An antibody Fv against a PemK/MazF family toxin

The target was a type II toxin-antitoxin system PemK/MazF family toxin from Sphingomonadales.

Target sequence: MKRGDLILVREPNTPAGKPRPYVVVQRDSALDAPIRVTGCPLTSHLRGAEGQRPFVAPTAANGLRLPSEVQVDLIYTHPVERIDGVIGSLDVATMQAIDIALRRWLAL

Starting Fv, numbered sequentially along each chain: VH: QVQLQQWGAGLLKPSETLSLTCAVYGGDLDGYLWSWIRQPPGKGLEWIGEITESGKTNYNPSLKSRVTMSVDTSKNQFSLKVSSVTAADTAVYFCARGHYYTGHMDVWGKGTTVTVSS VL: QSVLTQPPSASGTPGQRVSISCSGSSSNIGTFSVWWYQQLPGTAPKLLIVSNKYRPSGVPDRFSGSKSGTSASLAISGLRSEDEADYYCAAWDSSLKAAVFGTGTKVTVL

A model of the two together, with the target as the first chain:
């Protein structure tokens, strides 16, 4: 598992309890046998948001079937027991957009 | 651990309607794509379609005119009907659980053999 | 529908490496990830590879997947008698709005 991976997370108390994709935003040095993993969820409900929700098209590398947006204003830490697995990875350009959006959201 | 258990009539005459049911144990229907796949004897796999817990469907275009899927959330079950069957519909039919965002099918039923007499 | 093409058979002796190709198009493998399924005789398919190369928990590391352009490959290293099965690639197809399976490859262990 590395920063930029898409992971499937079983969220408690979500509609349908379906596993949602999360992009890992935790630094790589904290991902060697982690207890918890920090990420942002993806959503297929597209807003076209002005820099708050970086767009992710389906690609062979990321494993998605649905066009999605990264909800960088939703930053969650999940226990590894809720992670069903890695389904893909985001490219460098998309991770750079996520980094910019996170810095803006967090005033960093 | 999610398990799928499937049943239905295995022997049909031409023009009859195939009807199969799949029950989900160890999990809810919510948040997944519930699929049917078939495999004619000695041949490959053919995706039939998928349904959500709310009843939203997507069918293989090659079969869409004859296929109906339904869901019964109170029984944690989903079902397949194929109308106007012919010998070409003879196959093993599988139900499967698919992931909503990716579509990959990670849990499969054991299969139901359906034979359409000539 | 044979949207994804595989060789009908492949064979090897125990310990050898066997590779299975899967050929698709821009509407499927060119745009979407590839899944691989193993089907032992008389059983349901089992998910072997997710998203081109990732193994679900419990799948041995001697199974590996790769993808280039509109083609994908499954490799079985250290071939064992229990690997004798049918193998299917699969992907989403945007033109059909359907999941599509490859034609299947029977692997024989000699």
């Amino acid at each position: 598992m590395k920063r930029g991976d898409l992971i499937l997370v079983r969220e408690p108390n979500t509609p349908a309890g379906k596993p949602r994709p999360y992009v890992v935003v935790q630094r790589d040095s904290a991902l060697d046998a982690p207890i918890r993993v920090t990420g942002c969820p993806l959503t297929s409900h597209l807003r076209g948001a002005e820099g708050q929700r970086p767009f992710v098209a389906p690609t062979a590398a990321n494993g998605l079937r649905l066009p999605s947006e990264v909800q960088v204003d939703l930053i969650y830490t999940h226990p590894v027991e809720r992670i069903d697995g890695v389904i893909g990875s985001l490219d460098v350009a998309t991770m750079q957009a996520i980094d910019i959006a996170l810095r803006r959201w967090l005033a960093l | 651990q999610v398990q799928l258990q499937q049943w239905g009539a295995g022997l049909l005459k031409p023009s009859e309607t195939l009807s199969l049911t799949c029950a989900v144990y160890g999990g809810d229907l919510d948040g997944y794509l519930w699929s049917w796949i078939r495999q004619p004897p000695g041949k490959g796999l053919e995706w039939i379609g998928e349904i959500t817990e709310s009843g939203k469907t997507n069918y293989n275009p090659s079969l869409k005119s004859r296929v109906t899927m339904s869901v019964d959330t109170s029984k944690n079950q989903f079902s397949l009907k194929v109308s106007s069957v012919t010998a070409a519909d003879t196959a093993v039919y599988f139900c499967a659980r698919g992931h909503y965002y990716t579509g990959h099918m990670d849990v499969w039923g054991k299969g139901t053999t359906v034979t359409v007499s000539s | 529908q044979s949207v994804l093409t595989q060789p009908p058979s492949a064979s090897g002796t125990p310990g050898q490496r066997v590779s299975i190709s899967c050929s698709g198009s821009s509407s499927n493998i060119g745009t979407f990830s590839v899944w691989w399924y193993q089907q032992l005789p008389g059983t349901a398919p089992k998910l072997l590879i997710v998203s081109n190369k990732y193994r679900p928990s419990g799948v041995p590391d001697r199974f590996s997947g790769s993808k280039s352009g509109t083609s994908a490959s499954l490799a079985i290293s250290g071939l064992r008698s229990e690997d004798e099965a049918d193998y299917y690639c699969a992907a989403w197809d945007s033109s059909l709005k359907a999941a599509v399976f490859g034609t299947g490859t029977k692997v024989t262990v000699l």

Every structure, gain, loss and tie described here was computed rather than measured.

The first design, heavy-chain Y101V in CDR-H3, was a step backward in predicted binding from the starting Fv, which remained the reference, or best design so far. The tyrosine had lain against target P21, T43, S44 and L64. Valine kept the backbone hydrogen bond with target R65 but packed only against P21, suggesting that it was too short to cover this patch.

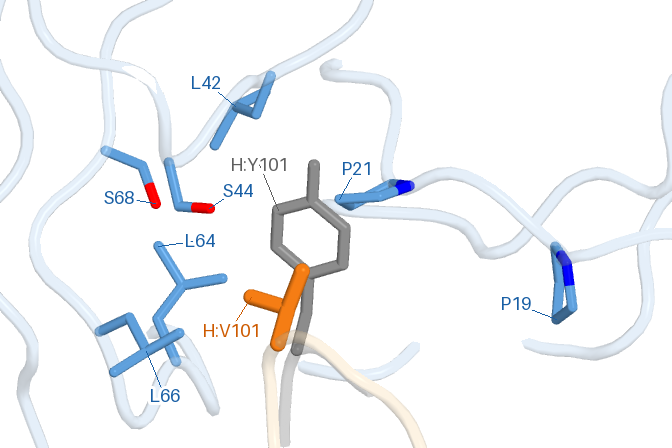
Heavy-chain Y101V near target P21, S44 and L64, with the old side chain gray, the new one orange and target residues blue. Here and below, any dashes link polar atoms that lie close in one sampled model; the text counts only contacts that most of the models share.

For light-chain W92Q in CDR-L3, the computed verdict was strongly detrimental. Tryptophan had rested against target R65, and aromatic rings generally pair well with arginine. The variant could not be placed reliably on the target, so what glutamine did there remained unclear.

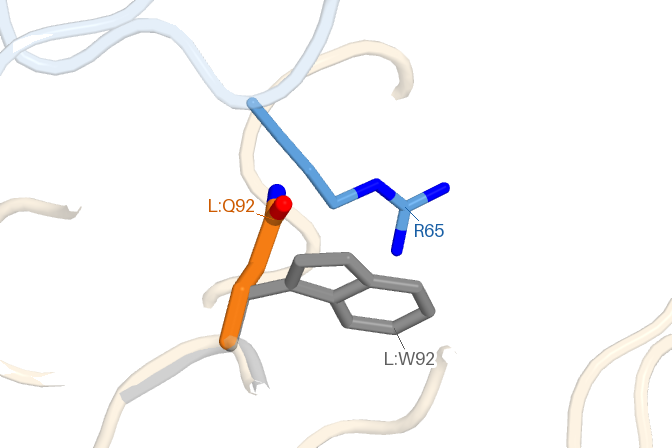
Light-chain W92Q laid onto the earlier design's pose, beside target R65.

In the model, light-chain Y54F in CDR-L2 appeared to leave the Fv worse at binding. Both rings lay along target V86, I87 and G88. The chemical difference was the tyrosine hydroxyl, but the contacts did not reveal why it mattered.

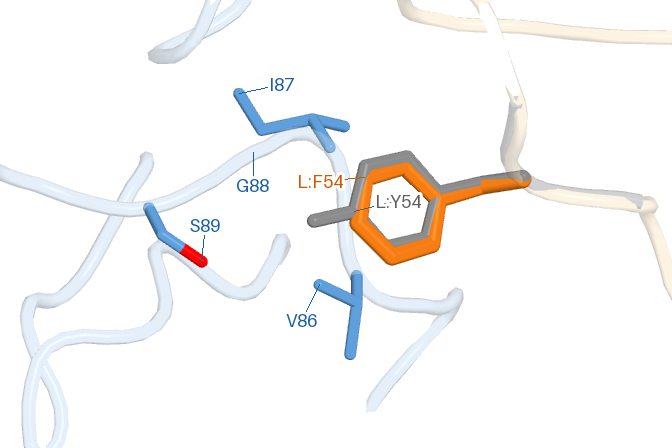
Light-chain Y54F beside target V86, I87, G88 and S89.

The design with light-chain S33A in CDR-L1 was predicted to bind more strongly and became the reference. Serine and alanine both touched target A60. With no new contact to account for the gain, one plausible reading was that a nonpolar methyl group suited the target's alanine better than a hydroxyl did.

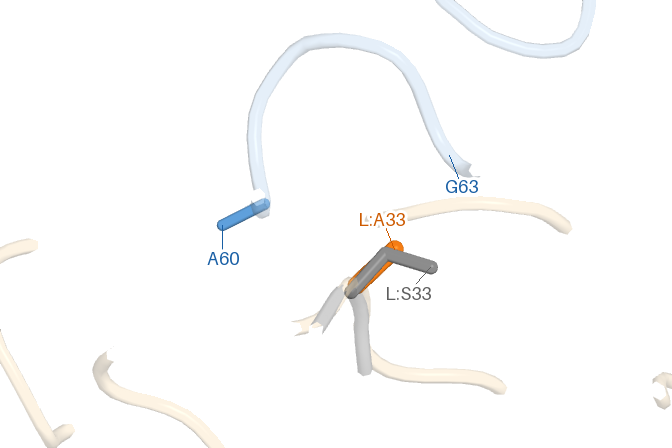
Light-chain S33A beside target A60 and G63.

When light-chain Y54F was repeated on this new reference, its predicted effect was again weaker binding. Packing against target V86, I87 and G88 persisted, so the preference for tyrosine held in both backgrounds without an evident partner for its hydroxyl.

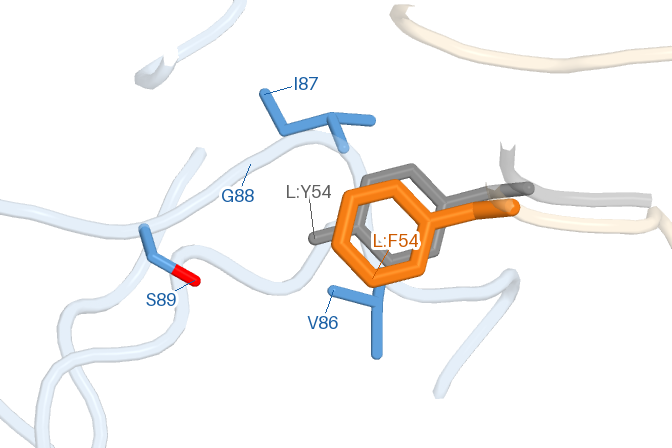
Light-chain Y54F with the target stretch from V86 to S89.

With heavy-chain D30Y in CDR-H1, estimated affinity was close to that of the reference, and the substitution was not kept. Aspartate had only grazed target K18, whereas tyrosine settled against target A16. The added packing brought no evident benefit.

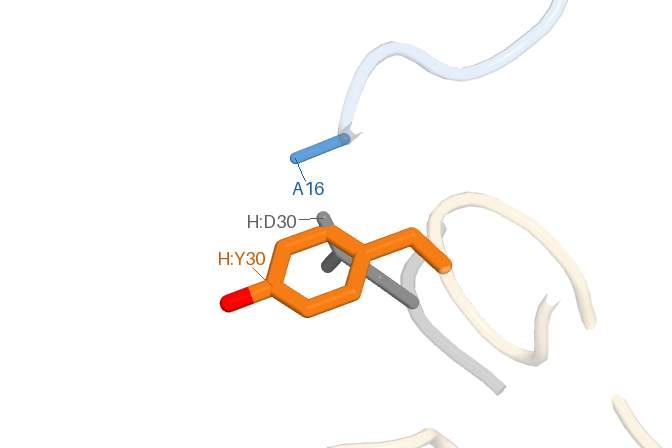
Heavy-chain D30Y beside target A16.

Light-chain Y54V was a large step backward in predicted binding. Where the ring had spanned target V86 through G88, valine merely brushed V86, and light-chain A33 also lost its contact with target A60. A short, branched side chain apparently could not replace a flat ring along this stretch, where glycine leaves the target backbone accessible.

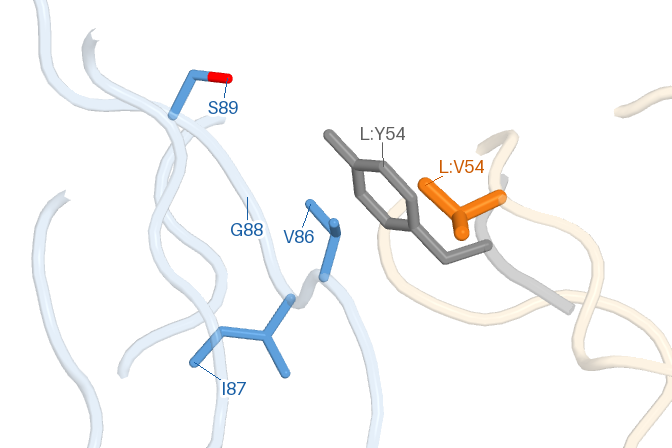
Light-chain Y54V near target V86, I87 and G88.

Heavy-chain G31A in CDR-H1 was assessed together with heavy-chain Y101L, and the computed verdict was severely detrimental. Alanine made fuller contact with target K18 than glycine had. Leucine kept the backbone pairing with target R65 and L66 and packed against P21, L64 and L66, but gave up T43 and S44, including a hydrogen bond that tyrosine made to the S44 backbone in the reference.

Elsewhere, heavy-chain T102 gained contact with target G63, while heavy-chain H99 let go of target P19 and light-chain S51 stopped packing against target I87. The damage could not be assigned to either substitution alone.

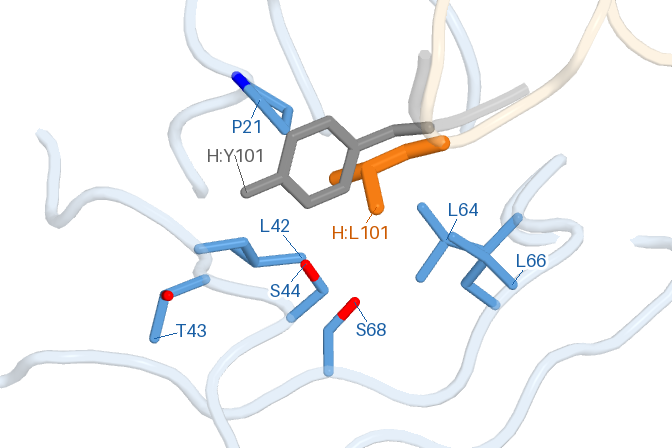
Heavy-chain Y101L among target P21, T43, S44, L64 and L66.

Light-chain T31R in CDR-L1 appeared to leave modelled binding no better or worse, and the reference stood. Both residues formed a backbone-to-backbone hydrogen bond with target A60, which probably explained the tolerance for a different side chain. Heavy-chain H99 picked up target P21, while light-chain A33 lost target A60.

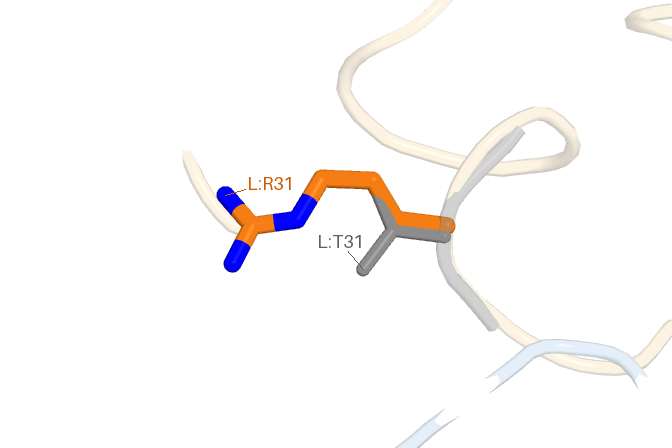
Light-chain T31R, with no target residue close enough to be drawn.

The design carrying light-chain Y54L was predicted to bind far more weakly than the reference. Leucine reached target V86 and I87 but missed G88, and a new hydrogen bond from heavy-chain Y101 to the target L42 backbone did not compensate. Hydrophobic bulk alone seemed a poor substitute for the aromatic ring.

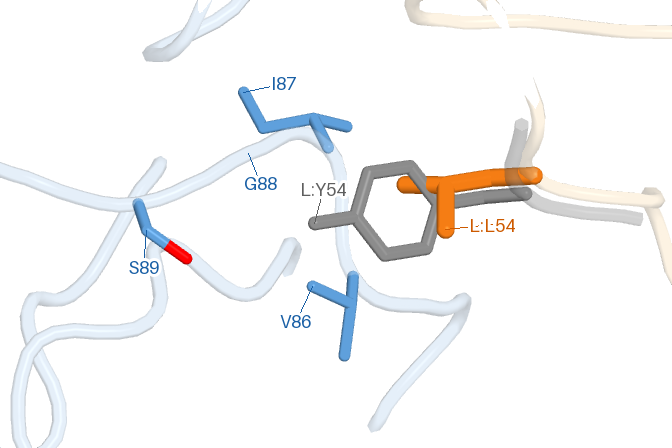
Light-chain Y54L alongside target V86, I87 and G88.

The expected effect of combining light-chain F32W in CDR-L1 with light-chain Y54L was much weaker modelled binding. Phenylalanine had contacted target P58 in the reference, whereas tryptophan lay against target R65. Leucine left the target's V86 to G88 stretch and only skimmed D84, while light-chain A33 and framework K67 both lost target A60. Since Y54L had been very costly alone, this said little about F32W.

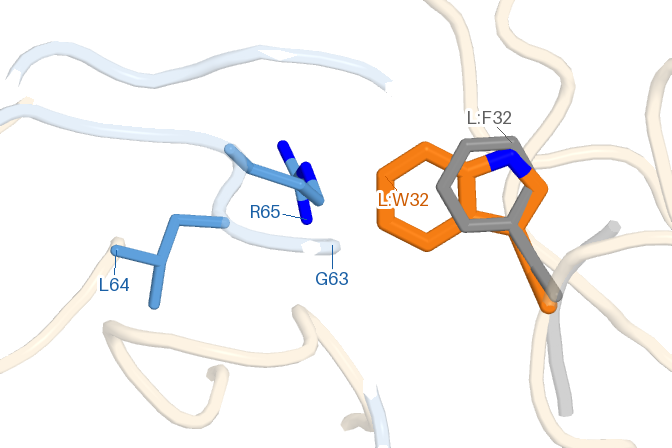
Light-chain F32W near target G63, L64 and R65, with the old binder laid onto the new pose.

With heavy-chain Y100F in CDR-H3 and light-chain Y54V, estimated affinity was far below that of the reference. Phenylalanine preserved the tyrosine's packing against target L66. Valine held only target V86, and light-chain A33 again lost target A60. Given its earlier result, Y54V was probably enough to explain the drop.

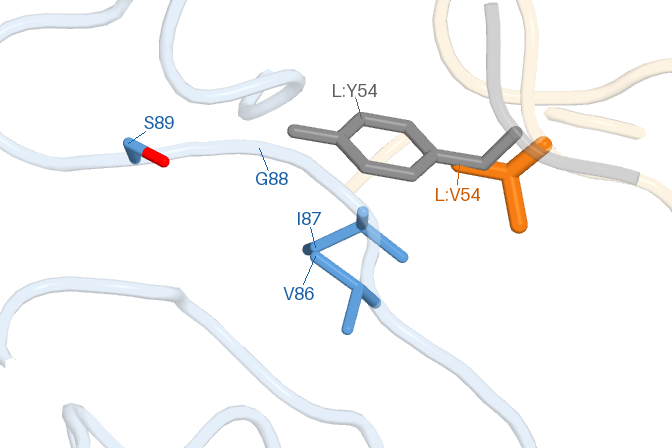
Light-chain Y54V with target V86 through S89.

Pairing heavy-chain Y101F with light-chain T31K was neither a gain nor a loss in predicted binding, and neither was carried forward. Phenylalanine lost the hydrogen bond to target S44 but retained the tyrosine's packing and backbone pairing, and added target L42. Lysine kept the backbone bond with target A60. This suggested that the ring mattered more than the hydroxyl at heavy-chain 101, although offsetting effects were possible.

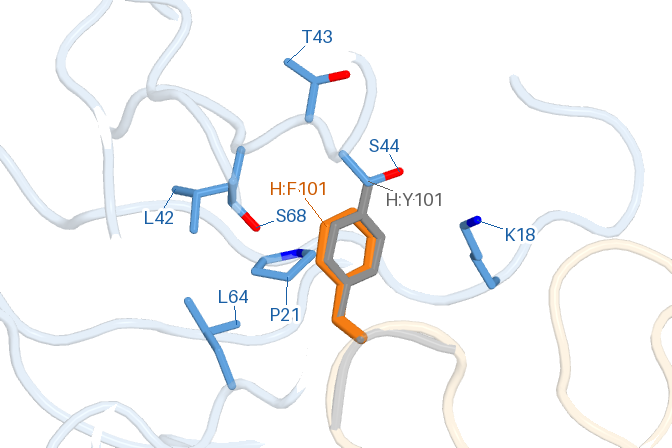
Heavy-chain Y101F among target P21, L42, T43, S44 and L64.

For heavy-chain H99V in CDR-H3, the computed verdict was beneficial, and this design became the reference. Histidine had touched target L8 and P19 and hydrogen-bonded to the P19 backbone. Valine kept only L8, and heavy-chain Y101 lost its packing with target L64 and its backbone bond with L66. These losses did not explain the improvement; perhaps histidine had been awkward to accommodate there.

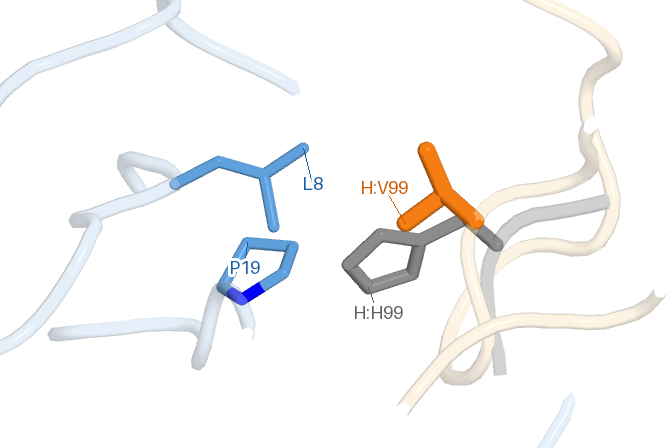
Heavy-chain H99V beside target L8 and P19.

In the model, light-chain N52Y in CDR-L2 together with light-chain W92E appeared to leave binding about the same, and the pair was not kept. Tyrosine traded the asparagine's hydrogen bond to the target A60 backbone for glancing contact with A60 and A61. Glutamate packed against target R65, as tryptophan had. Heavy-chain E50 lost its salt bridge to that arginine, while the heavy-chain Y100 backbone gained a hydrogen bond to it and light-chain A33 reached target G63.

A negative charge near the arginine may have let glutamate serve where glutamine had not, but the accompanying substitution and changed background left that uncertain.

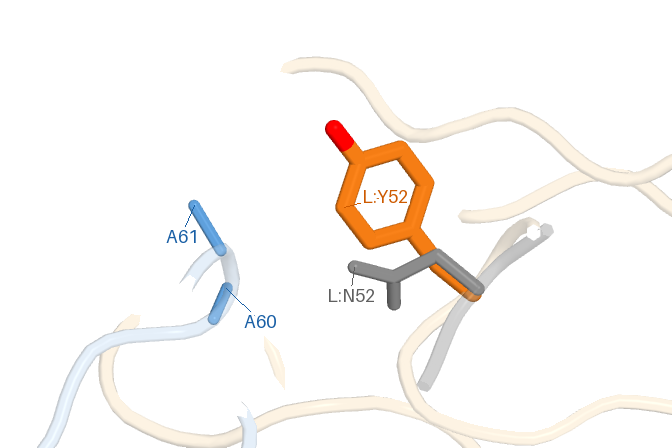
Light-chain N52Y beside target A60 and A61.

The design combining heavy-chain V99Q with light-chain S51T in CDR-L2 was predicted to bind more strongly and became the reference. Glutamine, like valine, rested against target L8. Threonine kept the serine's packing with target I87 and its hydrogen bond to that residue's backbone, and also reached target G63, plausibly through its extra methyl group. Heavy-chain Y101 regained its backbone bond with target L66, and heavy-chain T102 met target G63. Neither substitution was tried alone, so the credit belonged to the pair.

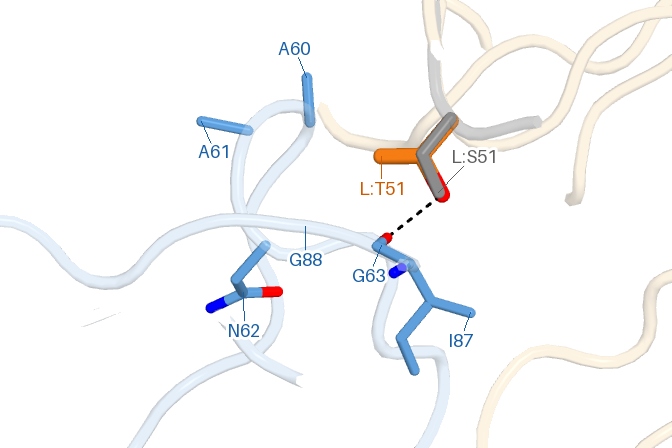
Light-chain S51T near target A60, G63 and I87.

For heavy-chain G103E in CDR-H3, the predicted effect was far weaker binding. Glycine had been just within reach of target R65, and the variant yielded no dependable bound arrangement. Despite the favorable charge, there may have been no room for glutamate, or the loop may have needed glycine's flexibility.

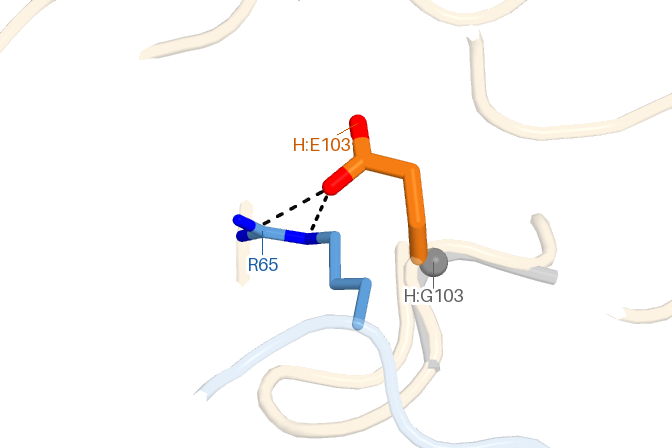
Heavy-chain G103E with target R65.

With light-chain T51N, estimated affinity was lower than that of the reference. Asparagine preserved the packing and hydrogen bond with target I87 but lost G63, and light-chain F32 parted from target P58. Threonine's compact, branched shape seemed the better fit between these target segments.

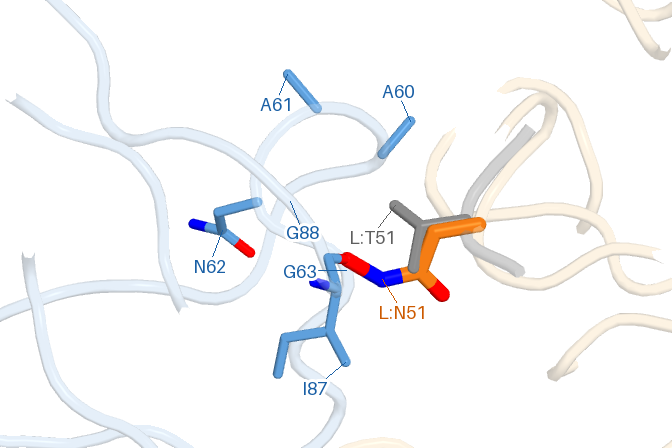
Light-chain T51N near target G63, I87 and G88.

The best design overall carried heavy-chain H99Q and light-chain S33A and S51T, and its predicted binding was far better than that of the starting Fv.

Final sequence: VH: QVQLQQWGAGLLKPSETLSLTCAVYGGDLDGYLWSWIRQPPGKGLEWIGEITESGKTNYNPSLKSRVTMSVDTSKNQFSLKVSSVTAADTAVYFCARGQYYTGHMDVWGKGTTVTVSS VL: QSVLTQPPSASGTPGQRVSISCSGSSSNIGTFAVWWYQQLPGTAPKLLIVTNKYRPSGVPDRFSGSKSGTSASLAISGLRSEDEADYYCAAWDSSLKAAVFGTGTKVTVL

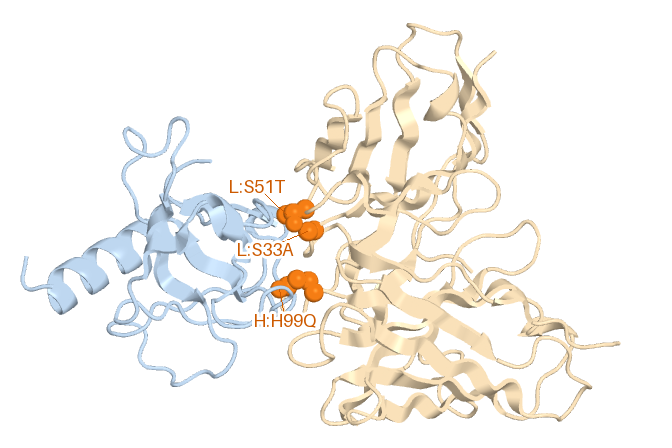
The whole final complex, with the target pale blue, the binder pale orange, and heavy-chain Q99 and light-chain A33 and T51 as orange spheres.

Taken together, the predictions favored aromatic rings on separate target patches. Light-chain 54 called for tyrosine along target V86 to G88, with phenylalanine worse and valine or leucine far worse. Heavy-chain 101 favored a ring over target P21, T43 and S44, with its backbone paired to R65 and L66. In the confidently modelled final interface, target R65 also met light-chain W92 and formed a salt bridge with heavy-chain E50, while heavy-chain D30 formed another with target K18.

Around these, the predictions favored a small nonpolar residue at light-chain 33 against target A60, and light-chain threonine 51 between target G63 and I87 combined with heavy-chain glutamine 99 against target L8. Light-chain 31, which bonded through its backbone, tolerated long basic side chains. The choices to avoid were aliphatic replacements for light-chain Y54 or heavy-chain Y101, histidine at heavy-chain 99, glutamate at heavy-chain 103, asparagine at light-chain 51 and glutamine at light-chain 92.